# A nanobody interface on the helix and strands of an acylphosphatase

The binder covers a surface of an alphaproteobacterial acylphosphatase where a helix lies beside β-strands. The helix presents charged and polar side chains, with hydrophobic ones along its border with the strands. The binder is a 113-residue nanobody, numbered sequentially along its chain rather than by an antibody scheme. Every structure and binding effect described here is computed, not measured.

Target sequence: MSVRVIVRGHVQGVGFRAWTAATARSYQLSGWVRNRSDGTVEAIFHGDKDDVSAMLEACEDGPLAARVQAIDTETIDSGQIEPGFRQKPTLMTA

Starting binder: DVQLQASGGGSVQAGGSLRLSCVASQNISNFLMMGWYRQVPGSQRERVALILADDLIYAGSVEGRFTISRDNAKNSIYLQMNNLKPEDSAVYYCRALYRGFYWGQGTQVTVSS

Co-folded model of the target and the binder:
């Protein structure tokens, strides 16, 4: 199962990406996380449905310093997601 | 905001059945996650059954006895609970993920020996 997530709120500069990578790895999820220049955090989670659901529930709170206000989600095709979980460079939006 | 209204709780003898319903205040066809959780006094809420996109997830203790389903036309999910046991007694809550997480109010299920 693969899900794309956009996390909105006070979610940058609070350790969100590092927390996401550590938590996703603890659930044996593959994918990635990055900041977007619009202030959001974007992630892809790929793995077992039980683990994806646990990760989504963890994102409700995020790391201690974060204030999550919204979580936009979208199911996506899993065919291009490499094994492992990584942090990616910030996506600069127009 | 999403409002969730749970109903269908009650008292039954062990081995009996109940059907819980949860009605959302808006169209649920785009909700990624909806499901049922339960709580006994003094414990944290625990997952019972979940619809995640098109997949169904059950707690091991209820698999084979409970069935979660969705009716998009009625903006509702259901929990059919068969072969009920005293340990299934709890307050049952529905939950949804749509731009955030939402809880419904609880409905009490009591199973007597």
């Amino acid at each position: 199962m693969s899900v794309r997530v956009i996390v909105r709120g006070h979610v940058q500069g609070v350790g969100f990406r590092a927390w996401t990578a550590a938590t996703a790895r603890s659930y044996q999820l593959s994918g990635w996380v990055r900041n977007r220049s619009d202030g959001t955090v974007e992630a892809i989670f790929h793995g077992d449905k039980d683990d994806v659901s646990a990760m989504l529930e963890a994102c409700e709170d995020g790391p201690l310093a974060a204030r999550v206000q919204a979580i936009d989600t979208e199911t996506i095709d899993s065919g291009q997601i490499e094994p492992g979980f990584r942090q990616k460079p910030t996506l600069m939006t127009a | 905001d999403v409002q969730l209204q749970a109903s269908g709780g009650g008292s039954v003898q062990a081995g009996g059945s109940l059907r819980l319903s949860c009605v959302a205040s808006q169209n649920i066809s785009n909700f990624l996650m909806m499901g049922w959780y339960r709580q006994v006094p003094g414990s944290q809420r625990e997952r019972v059954a979940l619809i995640l996109a098109d997949d169904l997830i059950y707690a091991g203790s209820v698999e084979g006895r409970f069935t979660i389903s969705r009716d998009n036309a009625k903006n509702s999910i259901y929990l059919q609970m068969n072969n009920l046991k005293p340990e299934d007694s709890a307050v049952y809550y529905c939950r949804a993920l749509y731009r955030g997480f939402y809880w419904g109010q609880g409905t009490q299920v009591t199973v007597s020996s």

On the target, the helix runs through K49, D50, S53, L56, E57 and E60, and the strands contribute M1, V3 and the stretch from Q69 to T75. The binder meets them with all three CDR loops and with framework residues Y37 and R47. Each step mutates the running best, initially the starting binder, and is compared with it.

## The hydrophobic patch and the adjoining helix

In step 1, L32->W, applied to this binder, yields predicted binding equivalent to that of the running best and is not kept. In CDR1, the leucine rests against target V3 and T73. Tryptophan also reaches target M1 and L56 and hydrogen-bonds to T75, but binder M33 loses target S53 and E57, which may cancel the gain.

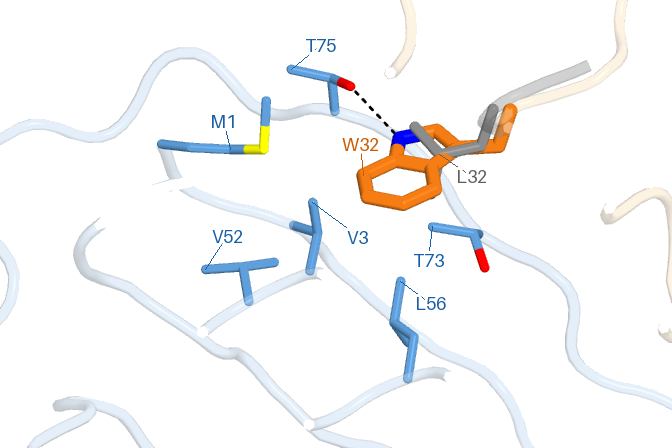
L32->W beside target M1, V3, L56, T73 and T75, with the old side chain gray, the new one orange and target residues blue. In every panel, a dashed line is a polar contact in that particular model; only those that persist from model to model count as bonds in the text.

In step 2, with L52->Y present, predicted binding appears greatly diminished. This CDR2 leucine lies against target M1, K49 and S53, and the variant cannot be placed reliably. Tyrosine's bulk or its hydroxyl may suit the site poorly.

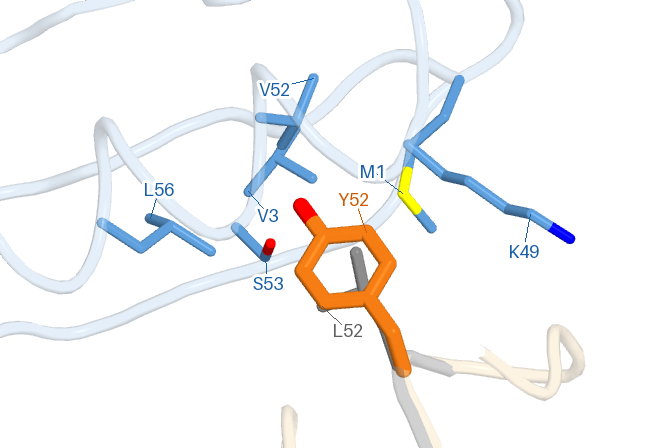
L52->Y laid onto the earlier design's pose, near target M1, K49, S53 and L56.

Carrying I57->F and R99->N in step 3, the binder is expected to attach much less firmly. I57 in CDR2 contacts target K49 and D50. R99 in CDR3 forms a backbone hydrogen bond with target I71 and a salt bridge with D72, while lying near the like-charged R8. The variant's position is uncertain, and the two effects cannot be separated.

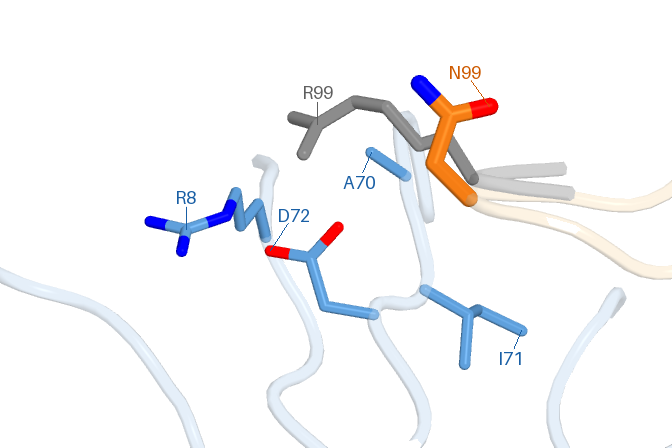
R99->N near target R8, A70, I71 and D72.

Step 4 applies D55->V and R95->V, yielding a far looser predicted binder with no dependable pose. D55 in CDR2 lies against target K49, and R95 in CDR3 forms salt bridges with target E57 and E60. Both valines remove a charge that complements the helix, so either could be responsible.

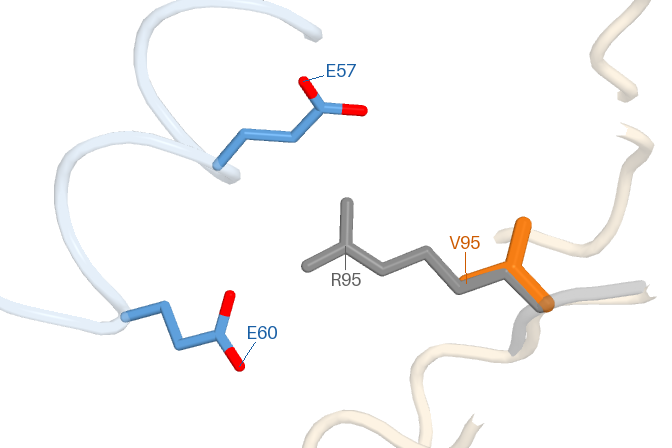
R95->V laid onto the earlier design's pose, facing target E57 and E60.

In the presence of L52->G, in step 5, modelled binding appears sharply reduced, and no clear binding mode emerges. Glycine removes the side chain that covered target M1, K49 and S53, probably leaving a gap and a more flexible loop. The starting binder remains the running best.

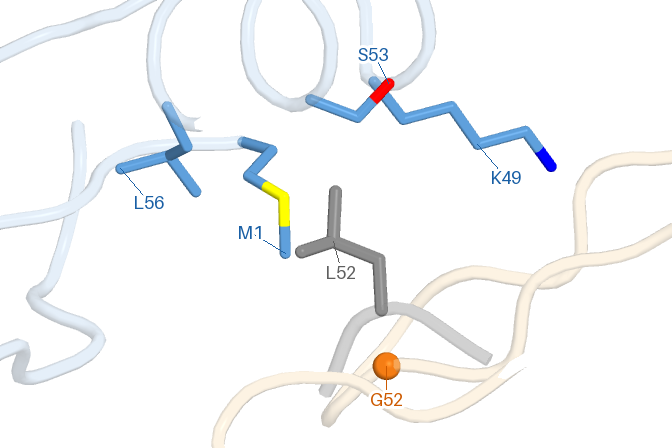
L52->G laid onto the earlier design's pose, with target M1, K49, S53 and L56.

## The strand edge and the rim of the interface

Carrying G100->A in step 6, the binder is predicted to attach more firmly and becomes the running best. The CDR3 glycine only grazes target I71, and alanine lightly brushes both Q69 and I71. Such faint contacts explain little, though the added methyl group may restrain the loop.

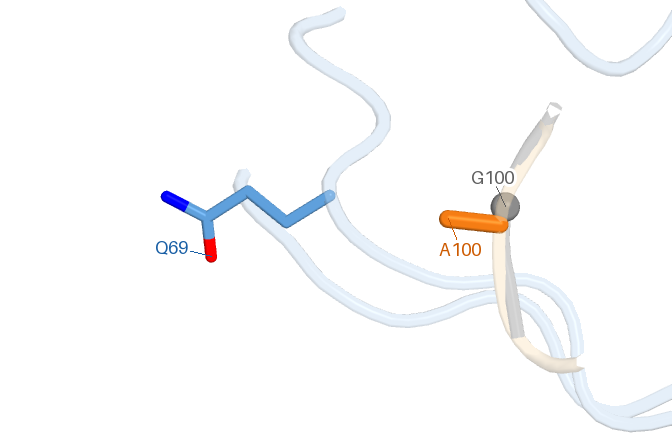
G100->A beside target Q69.

In step 7, I57->Y yields a much looser binder in the model, with no settled position on the target. A large aromatic ring may not fit where isoleucine meets target K49 and D50. That would be consistent with step 3, which placed phenylalanine here.

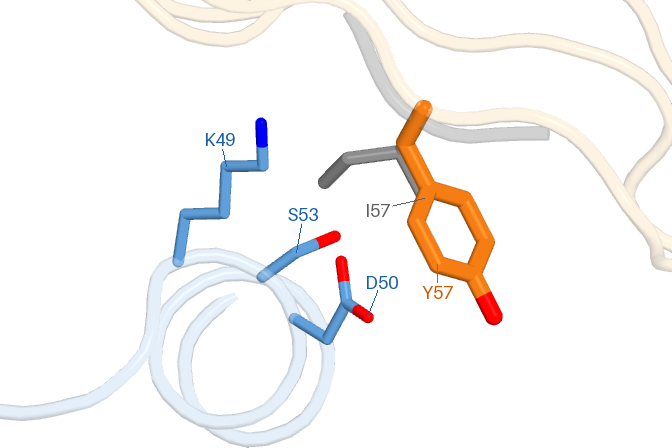
I57->Y near target K49, D50 and S53.

With L97->I in step 8, predicted binding appears greatly weakened, and the pose is unresolved. This CDR3 leucine makes only glancing contact with target I71 and T73, which does not explain so large a loss. Isoleucine branches closer to the backbone and might disturb the loop's shape.

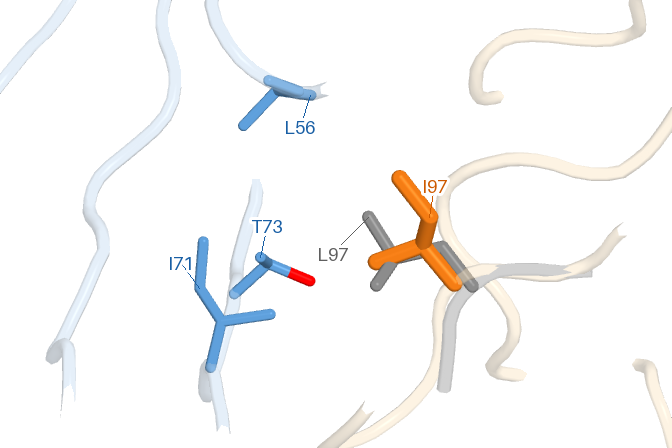
L97->I near target L56, I71 and T73.

Carrying L32->F in step 9, the binder is expected to attach more firmly, and the mutation joins A100 in the running best. The leucine at this stage contacts only target T73, whereas phenylalanine spreads over target V3, L56, T73, E74 and T75. Binder M33 gives up target L56. The ring seems to fill the patch better than leucine, while the larger tryptophan brought no net gain in step 1.

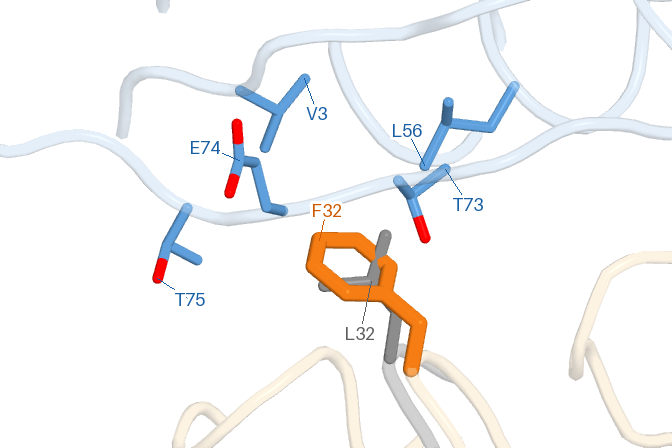
L32->F among target V3, L56, T73, E74 and T75.

In step 10, R99->G yields a predicted binder on a par with the running best and is not retained. Glycine keeps the backbone hydrogen bond to target I71, while losing both the salt bridge to D72 and the proximity to R8. The lost attraction and repulsion may offset each other, leaving the side chain dispensable.

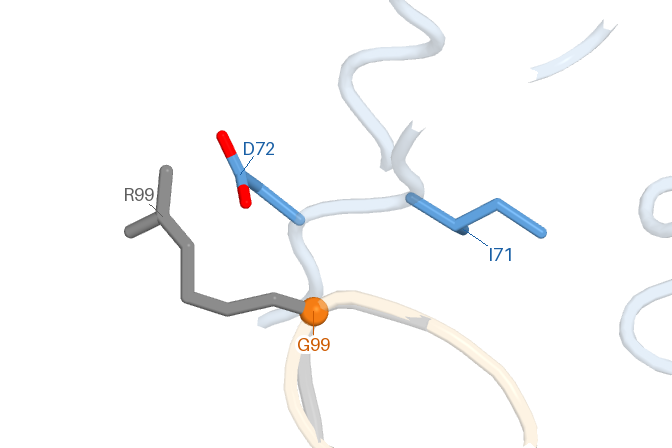
R99->G beside target I71 and D72.

## The helix face and the residues around it

In the presence of D55->G and F101->Y, in step 11, computed binding appears much diminished, and the complex is poorly defined. Glycine removes the acidic side chain beside target K49. Tyrosine adds a hydroxyl to the CDR3 ring that lies across target L56, E57, E60 and I71. Either change could cause the loss.

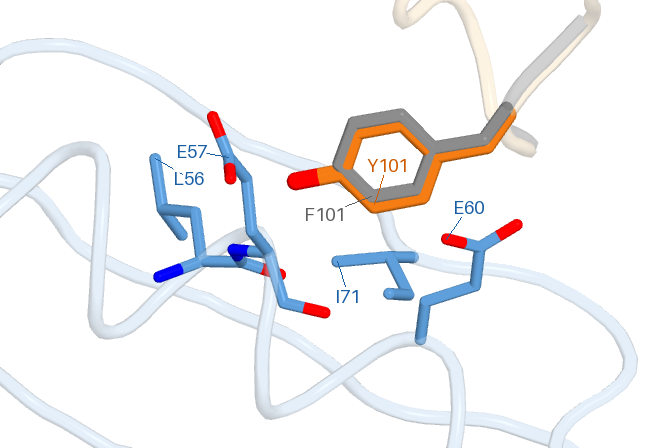
F101->Y near target L56, E57, E60 and I71.

Carrying L50->N in step 12, the binder is predicted to attach with about equal firmness, so the running best stands. This CDR2 leucine just brushes target S53, and asparagine brushes S53 and E57. Binder M33 loses target E57 and binder L52 loses target K49, at no evident cost.

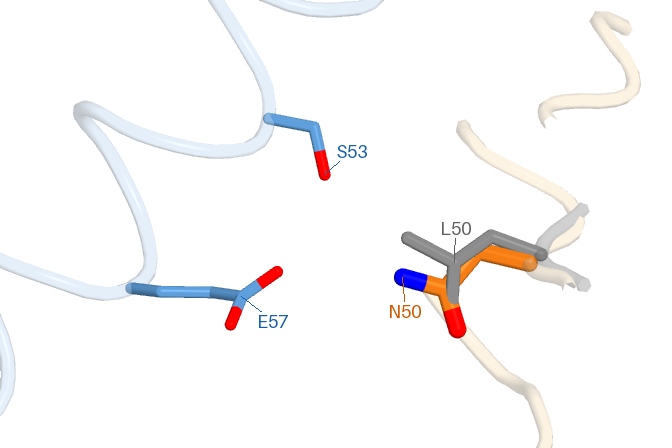
L50->N near target S53 and E57.

Step 13 applies F32->Y and L97->Y, yielding a far looser predicted binder that cannot be positioned with confidence. The first mutation adds a hydroxyl to the ring beside target V3 and L56. The second puts a bulky group where leucine skims target L56, I71 and T73. Position 97 was sensitive in step 8, but neither mutation is isolated here.

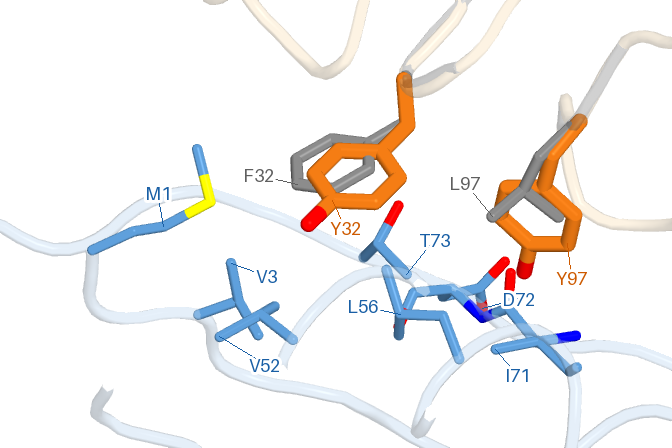
F32->Y and L97->Y laid onto the earlier design's pose, near target V3, L56, I71 and T73.

With M33->R and L52->Q in step 14, modelled binding appears strongly reduced, and no reliable pose results. M33 in CDR1 contacts target E57, so arginine might pair with that acid, although binder R47 and R95 already do. Glutamine makes the contact with target M1, K49 and S53 more polar. Crowded positive charge and lost hydrophobic packing are both plausible causes.

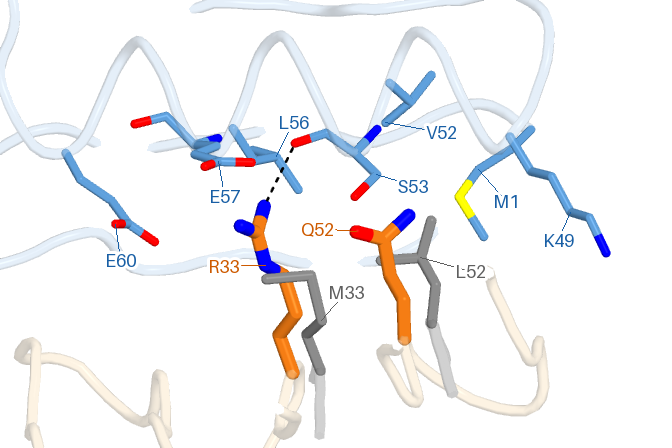
L52->Q and M33->R near target M1, K49, S53, E57 and E60.

Carrying F32->T and F101->S in step 15, the binder is expected to attach far less firmly, in no well-defined orientation. Small polar residues replace the rings that flank target L56, one extending to V3 and T75 and the other to E60 and I71. The combined loss of packing is a likely cause.

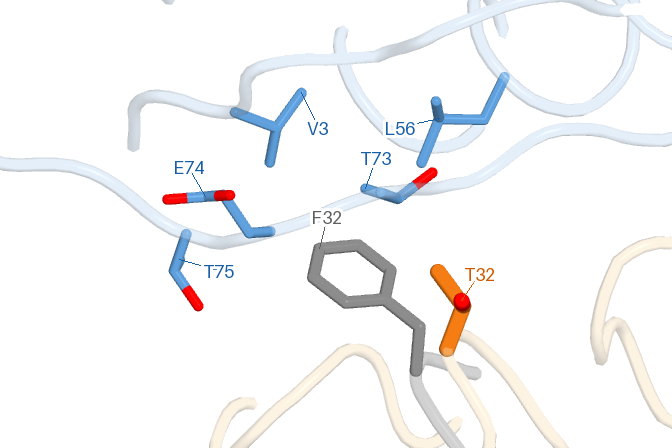
F32->T near target V3, L56, T73, E74 and T75.

In step 16, R95->Y and F101->G yield a much looser computed binder whose placement is uncertain. The pair removes the arginine that bridges to target E57 and E60, along with the ring covering those acids, L56 and I71. Their separate costs are unknown, and the running best still carries just F32 and A100 as changes.

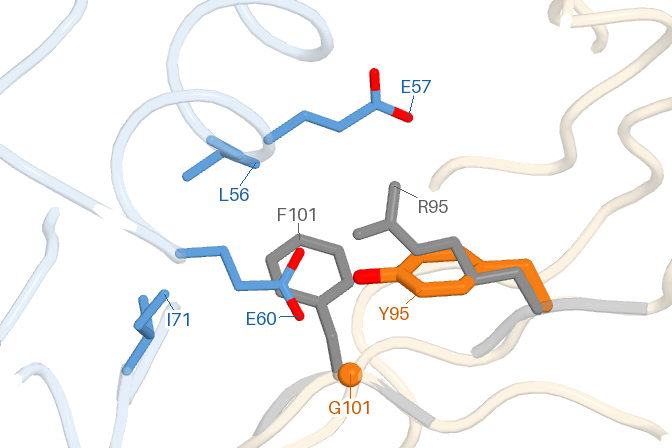
F101->G and R95->Y laid onto the earlier design's pose, with target L56, E57, E60 and I71.

## CDR2 and the start of the helix

In the presence of L52->F, in step 17, predicted binding appears essentially unaffected, and the mutation is not kept. Phenylalanine retains leucine's contacts with target M1, K49 and S53 and adds V52 and L56. Binder M33 regains target L56, while binder F32 loses T75. Because a ring fits here, the loss with tyrosine in step 2 probably reflects its hydroxyl.

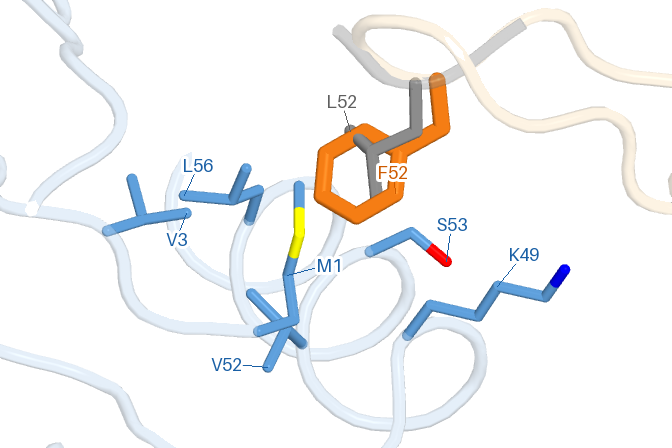
L52->F among target M1, K49, V52, S53 and L56.

Carrying L50->I in step 18, the binder is expected to attach about as firmly as the running best, which stays in place. Leucine's faint contact with target S53 gives way to no persistent contact at all. Together with step 12, this suggests that position 50 contributes little.

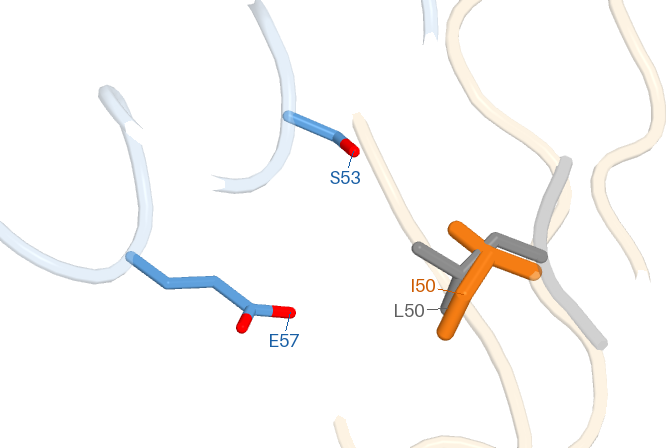
L50->I near target S53 and E57.

In step 19, L52->F and D55->E yield a tighter predicted binder, which becomes the running best. F52 lies against target M1, V52, S53 and L56, giving up leucine's contact with K49. Where aspartate only rested against target K49, the longer glutamate forms a salt bridge with it and reaches M1, which binder A53 now also contacts. Since L52->F alone was neutral, the gain points to D55->E, although the glutamate may depend on F52 beside it.

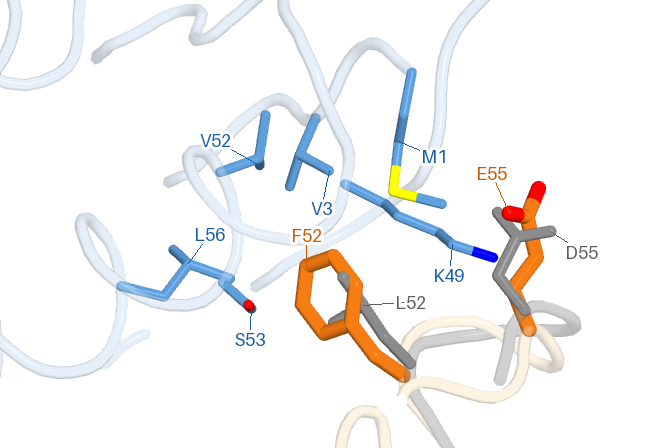
L52->F and D55->E near target M1, K49, V52, S53 and L56.

## The interface as a whole

The best design overall comes from step 19 and carries L32->F, L52->F, D55->E and G100->A. Its predicted binding is far better than that of the starting binder, and its interface is modelled with confidence.

Final binder: DVQLQASGGGSVQAGGSLRLSCVASQNISNFFMMGWYRQVPGSQRERVALIFADELIYAGSVEGRFTISRDNAKNSIYLQMNNLKPEDSAVYYCRALYRAFYWGQGTQVTVSS

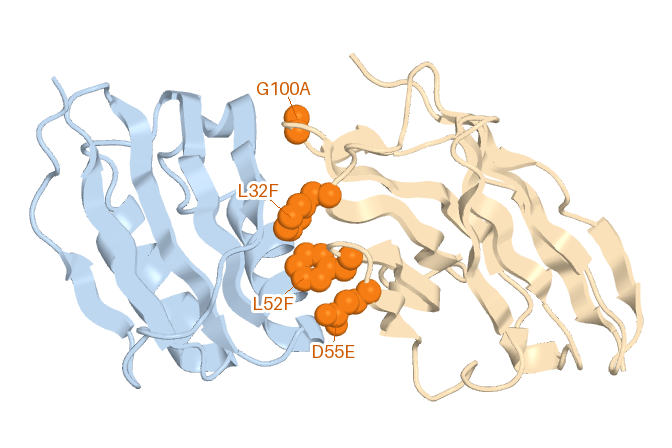
The final complex, with the target pale blue, the binder pale orange and side chains that differ from the start as orange spheres.

The predictions favor hydrophobic cover around target M1, V3 and L56. Phenylalanine does best among the residues tried at binder position 32, leucine or phenylalanine serves at 52, and F101 completes the cover toward target I71. Along the helix they favor complementary charge: glutamate at binder 55 for target K49, and binder R47 and R95 for target E57, with R95 also reaching E60 and Y37 adding a hydrogen bond to E57. The evidence for R95 and F101 rests on contacts and paired mutations, and R47 and Y37 were never varied.

Backbone hydrogen bonds join binder L56 to target K49 and binder 99 to target I71. Binder positions 50 and 99 tolerate some side-chain changes, and alanine is preferred to glycine at 100. The predictions argue against tyrosine or glycine at 52, aromatic rings at 57, and even a conservative replacement of L97.